# Fitting a minibinder to a hydrogenase maturation endopeptidase

A surface that mixes greasy, polar and charged groups poses a chemical problem: a binder must cover the nonpolar parts without stranding the polar ones away from water. The site considered here, on a HyaD/HybD family hydrogenase maturation endopeptidase from Campylobacterales, spread such a mixture over a strand, a helix and nearby loops.

Target sequence: MNILILGIGNILFQDEGMGAHFVHYLDEKYEFNSEKNSVSIVDGGTLAQRLIPLIVKFDKLIVVDCIDALNSKPGDVYFFDFDNMPNSIDWQGSAHEVEMLQTLNMIQMNGDLPQTQVLGIIPKRVADDTTFELSEEIINATPTMEHTIINYLKQLNIDVKVINNDITITQIAQVSYKREIKNDPKI

Starting 64-residue minibinder: PDRRVYRKNGITITVERIEDQGNIRFELEVENEKGSILLILSPNYDPSDEDVDAFLDEPAGWGQ

Predicted starting complex, target first:
């Protein structure tokens, strides 16, 4: 089973970048090994249409992105099957979230969408929208997001090894503008 | 309590307090009448009875 962990987000807008930051955090902190399975970690950025050729190569997709939900609070974490997305979930809070949802629906209508889990985080909205700094609520939610996805991977018989226990999500976010774009295949 | 179970309209929500390496989180597992798990929510706080009741009212239309 080939598994893609895909982070989506715009790092220029505070919490809206958490999907991208989180997959870099996982990639820095962990090594994933399995005889039968593989794990690929990709920062998808905001260019959802470029992700279709990537997504269709995998057997399972885990999308990490910001969402909204009725009665939610900033820092709340959701983990659900895309095929069973609750009506209370609003994955349209920004143009990039709309594009991601439309891309998944298009792949699904064509019959090529792998089984898809969504790891969603509720962002804190602020008036100043051009910063790399994460809110306290999002920073404090990082262990929950981490435990959720790691437990899921372990249930899939993926061996999970901590290779860097000193990295924090705050450190990842602080240097994010220097990162290479991982969703740009070498074509 | 470490584990609470709520049932309404054929939906079951199990709220579980989980402590891992000194960190405390809460997980809500949402199960429909068919016994299928629809959603796992991990709120960054201990949900109140009112919070859980609101979640029990939102699953209408799941698994249509």
């Amino acid at each position: 089973m080939n598994i893609l962990i895909l982070g989506i987000g715009n790092i220029l807008f505070q919490d809206e970048g958490m999907g991208a930051h989180f997959v870099h955090y996982l990639d820095e902190k962990y090594e994933f090994n399995s005889e039968k399975n593989s794990v690929s970690i990709v920062d998808g950025g905001t260019l959802a249409q470029r992700l279709i050729p990537l997504i269709v190569k995998f057997d399972k997709l885990i999308v990490v992105d910001c969402i909204d939900a009725l009665n939610s609070k900033p820092g709340d974490v959701y983990f659900f099957d895309f095929d069973n997305m609750p009506n209370s979930i609003d994955w349209q809070g920004s143009a990039h979230e709309v594009e991601m949802l439309q891309t998944l629906n298009m792949i699904q209508m064509n019959g090529d969408l792998p089984q898809t889990q969504v790891l969603g985080i509720i962002p804190k909205r602020v008036a100043d929208d051009t910063t790399f700094e994460l809110s306290e609520e999002i920073i404090n939610a990082t262990p929950t997001m981490e435990h959720t996805i790691i437990n899921y991977l372990k249930q899939l018989n993926i061996d999970v090894k901590v290779i860097n226990n000193d990295i924090t999500i705050t450190q990842i976010a602080q240097v994010s503008y220097k990162r290479e774009i991982k969703n740009d295949p070498k074509i | 309590p470490d584990r609470r179970v709520y049932r309404k309209n054929g939906i079951t929500i199990t709220v579980e307090r989980i402590e891992d390496q000194g960190n405390i989180r809460f997980e809500l597992e949402v199960e429909n009448e068919k016994g299928s798990i629809l959603l796992i929510l991990s709120p960054n706080y201990d949900p109140s009875d009112e919070d859980v009741d609101a979640f029990l009212d939102e699953p209408a239309g799941w698994g249509q």

All structures were computed, so every effect on binding is a prediction rather than a measurement. Each candidate was made by editing the best design so far and was compared with it. Edits were carried forward only where stated.

## 1. Tyr45Asp and Asp51Pro

The candidate carrying Tyr45Asp and Asp51Pro came out behind in the prediction. Binder loop residue Tyr45 had rested against target Lys73 and Asp76, while helical Asp51 only grazed Lys73. Afterward, the binder could not be placed reliably. Repulsion between aspartates or a proline-distorted helix could have been responsible.

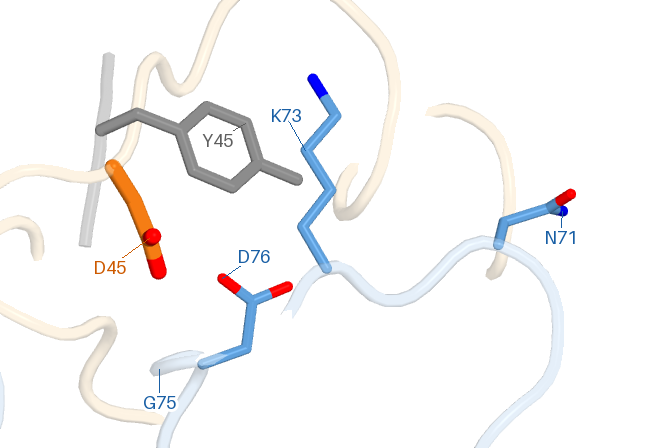
Tyr45Asp laid onto the earlier pose, with the old side chain gray, the new one orange, and target Asn71, Lys73, Gly75 and Asp76 blue. These views use one predicted model apiece and draw its polar contacts as dashes; the text follows the consensus of the predictions, so the two can differ.

## 2. Arg25Met

Arg25Met was expected to enhance affinity greatly and was carried forward. On the binder's third strand, methionine gave up arginine's hydrogen bond to target His147 but still lay against Thr144 and His147. Binder Asn23 also gained contact with target Pro143. A flexible, uncharged side chain apparently suited this helix face better.

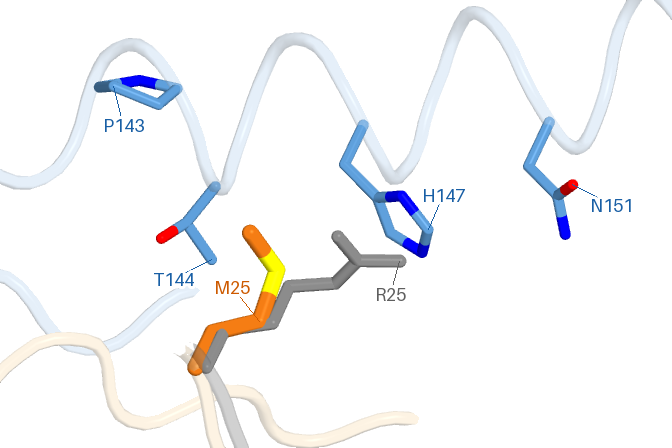
Arg25Met beside target Pro143, Thr144, His147 and Asn151.

## 3. Leu41Asp

The predicted effect of Leu41Asp was negative. This fourth-strand position kept its backbone hydrogen bond with target Val77, but traded packing against Val77 and Thr148 for a hydrogen bond to Thr148. That bond probably could not repay the cost of drawing a carboxylate out of water.

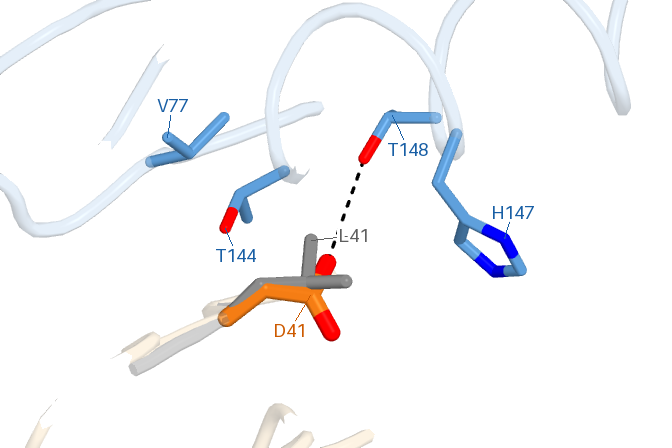
Leu41Asp with target Val77, Thr144, His147 and Thr148.

## 4. Met25Leu and Trp62Glu

Together, Met25Leu and Trp62Glu were expected to reduce affinity sharply. Leucine touched target His147 but no longer Thr144. In the binder's terminal loop, tryptophan's packing on target Pro86 gave way to a backbone hydrogen bond to Asn87. Either loss of nonpolar contact might explain the decline.

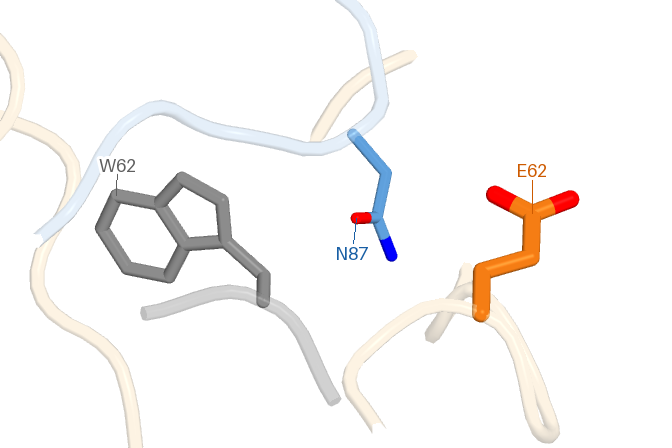
Trp62Glu near target Asn87, with the old binder laid onto the new pose.

## 5. Leu38Ile and Glu58Ser

Leu38Ile with Glu58Ser left the prediction about the same. On the fourth strand, isoleucine retained target Phe80 and Pro86 but lost Tyr78. Helical position 58 switched its hydrogen bond from target Ser88 to Asn71. Each position thus kept its type of interaction, which may explain the tolerance.

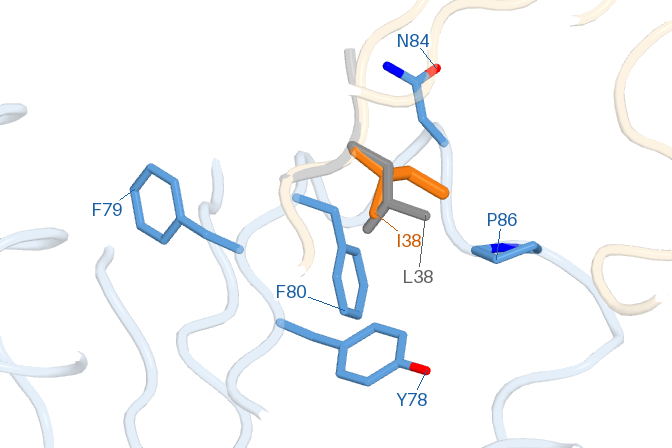
Leu38Ile among target Tyr78, Phe79, Phe80, Asn84 and Pro86.

## 6. Ser36Glu and Ser42Leu

The fourth-strand edits Ser36Glu and Ser42Leu had a negative predicted effect. Position 36 lost target Asn84, and the strand pairing slipped. Leu42 formed a backbone hydrogen bond with target Val77, whereas serine had merely brushed Asp76, and binder Ile40 replaced Leu39 opposite target Phe79. Neither edit could be blamed individually.

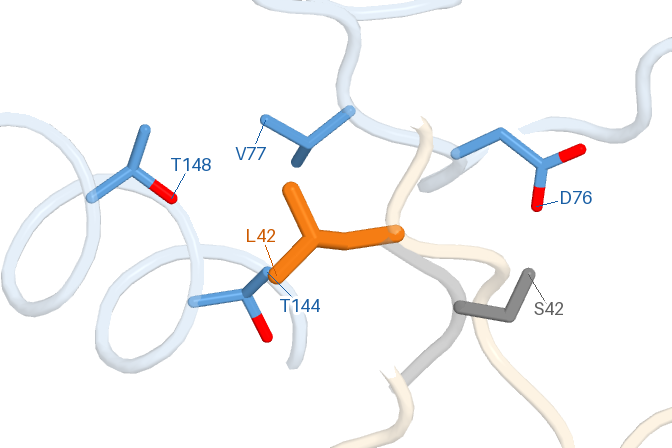
Ser42Leu with target Asp76, Val77, Thr144 and Thr148.

## 7. Ser36Met and Tyr45Trp

With Ser36Met and Tyr45Trp, the candidate came out behind in the prediction. Methionine lost serine's contact with target Asn84. Tryptophan stayed against target Lys73 but lacked tyrosine's hydrogen bond to Asp76. Binder Leu39, Leu41 and Pro43 also lost packing, suggesting a looser fit along the strand.

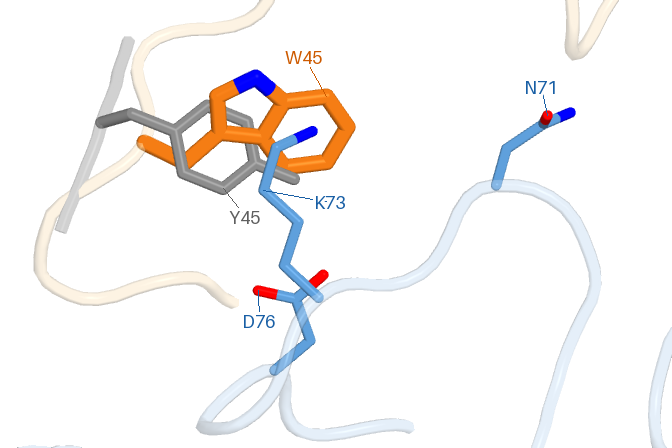
Tyr45Trp beside target Asn71, Lys73 and Asp76.

## 8. Leu41Pro

For Leu41Pro, the predicted effect was strongly negative. Leucine's backbone hydrogen bond with target Val77 disappeared along with its packing, and proline only skimmed Asp76 in a shifted pose. Proline has no amide hydrogen to donate and restricts backbone geometry, so it probably disrupted the pairing between strands.

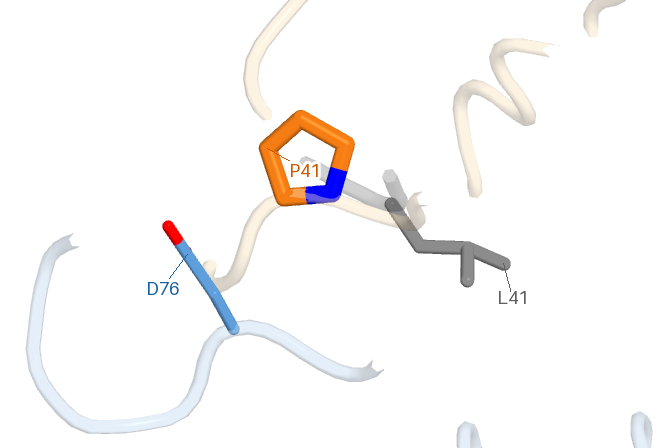
Leu41Pro near target Asp76, with the old binder laid onto the new pose.

## 9. Tyr45Arg and Pro59Phe

Tyr45Arg and Pro59Phe came out far ahead in the prediction, and both were kept. Arginine stayed against target Lys73 and replaced tyrosine's hydrogen bond to Asp76 with a salt bridge. In the binder's helix, Phe59 reached target Pro86, where Pro59 had made no lasting contact.

The pose also shifted, with binder Ile37 taking over target Phe80 and Pro86 from Leu38. Charge pairing and aromatic packing were both plausible contributors, but their shares could not be separated.

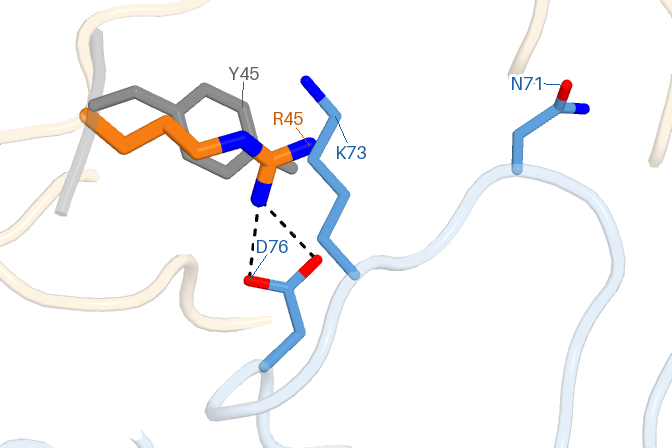
Tyr45Arg beside target Asn71, Lys73 and Asp76.

## 10. Ser36Asn

Ser36Asn was essentially neutral in the prediction. Serine had by now only a marginal contact with target Asn84, and asparagine found no steady partner. The pose moved, costing binder Ile37 its packing while Met25, Leu39 and Ile40 gained contacts, perhaps an even exchange.

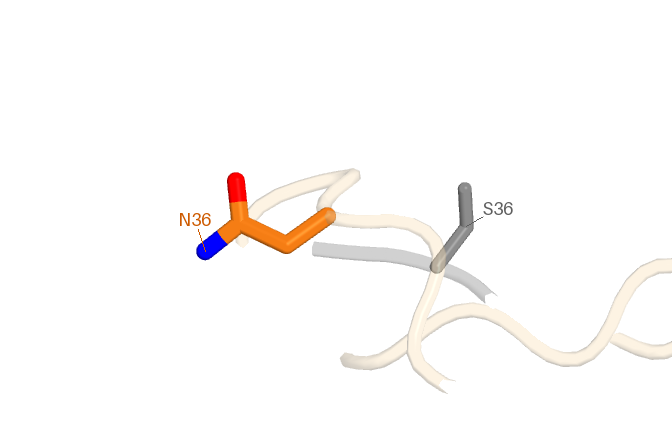
Ser36Asn with the old binder laid onto the new pose and no target residue near enough to draw.

## 11. Asn23His and Ala54Ser

Expected affinity held roughly steady with Asn23His and Ala54Ser. On the third strand, histidine met target Pro143 as asparagine had. Helical position 54 still bonded to target Asn71 through its backbone, an interaction that presumably depended little on the side chain.

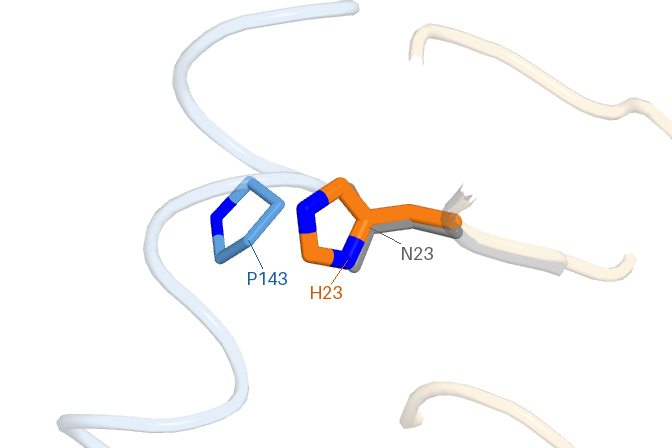
Asn23His next to target Pro143.

## 12. Ile40Tyr

Ile40Tyr came out about level in the prediction. In this pose, binder position 40 supplied the backbone hydrogen bond with target Val77. Tyrosine preserved it and extended the packing from Thr144 and Thr148 to Val77 and His147. The contacts did not explain why broader coverage brought no benefit.

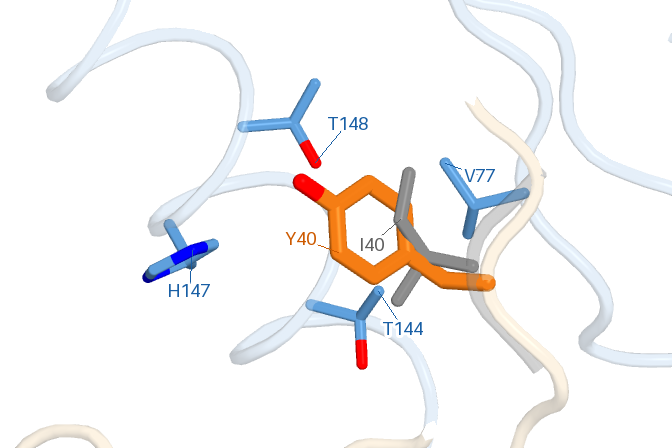
Ile40Tyr with target Val77, Thr144, His147 and Thr148.

## 13. Ser42Leu

On its own, Ser42Leu was expected to enhance affinity and joined the best design so far. Serine's contact with target Gly75 and backbone hydrogen bond to Asp76 gave way to leucine packing against Asp76. Binder Leu38 reclaimed target Phe80 and Pro86 from Ile37, and Ser36 settled against Asn84, so the gain may have come from reseating the strand.

Candidate 6 had included the same edit, but alongside Ser36Glu and without Arg45 or Phe59. Either difference could account for the opposite outcome.

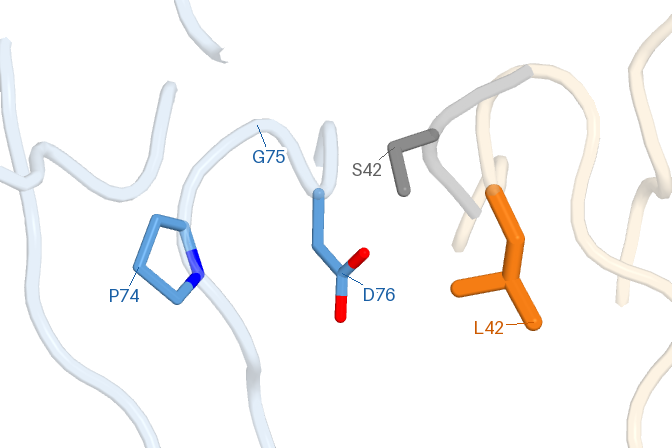
Ser42Leu beside target Pro74, Gly75 and Asp76.

## 14. Leu41Tyr

Leu41Tyr made little difference to predicted affinity. Position 41, again paired with target Val77, kept that backbone hydrogen bond and its contacts with Thr144 and Thr148, while exchanging side-chain contact with Val77 for His147. The largely nonpolar ring seemed an adequate substitute for leucine.

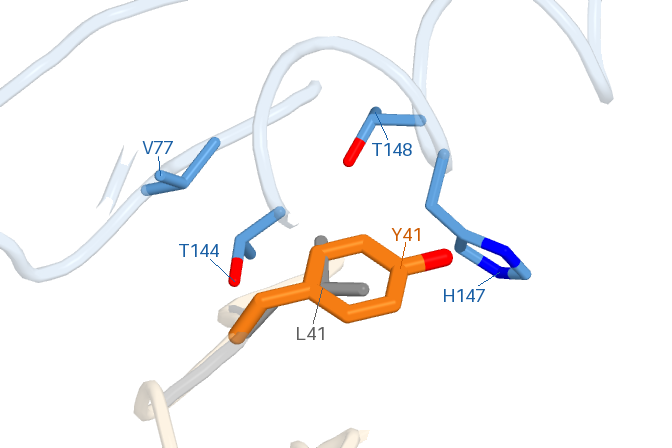
Leu41Tyr with target Val77, Thr144, His147 and Thr148.

## 15. Asp20Pro

The predicted effect of Asp20Pro was negligible. On the second strand, proline lost aspartate's hydrogen bond to target His147 but still touched that residue, as binder Ile18 now did too. The bond was either dispensable or offset by the new packing.

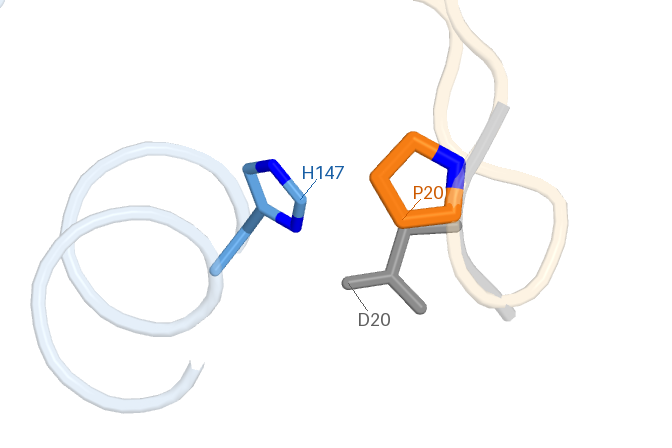
Asp20Pro next to target His147.

## What the target wants from a binder

Candidate 13 was the best overall. Carrying Arg25Met, Ser42Leu, Tyr45Arg and Pro59Phe, it came out far ahead of the start in the prediction, with a confidently modelled interface.

Final sequence: PDRRVYRKNGITITVERIEDQGNIMFELEVENEKGSILLILLPNRDPSDEDVDAFLDEFAGWGQ

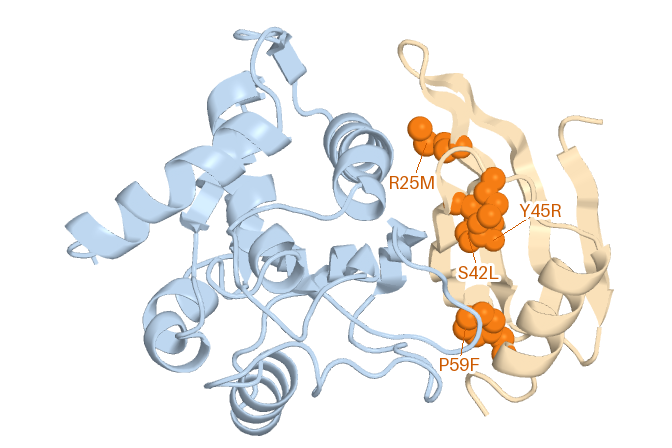
The final complex, with the target pale blue, the binder pale orange, and side chains that differ from the start as orange spheres.

The predictions favored a binder strand paired through the backbones of Leu39 and Leu41 with target Phe79 and Val77. Position 41 called for a bulky, mostly nonpolar side chain such as leucine or tyrosine. Methionine was preferred at 25, against target Thr144 and His147, and leucine at 42, at least in the final setting.

Around this core, the favored arrangement combined binder Arg45 opposite target Asp76 with Phe59 on target Pro86, which binder Leu38 and Trp62 also covered. Binder positions 20, 23, 38, 40, 54 and 58 tolerated the edits tried, as position 36 did asparagine.

The predictions argued most directly against aspartate or proline at 41. Acidic residues at 36, 45 and 62, leucine at 25, methionine at 36, tryptophan at 45 and proline at 51 were less certain liabilities, because each appeared only alongside another edit.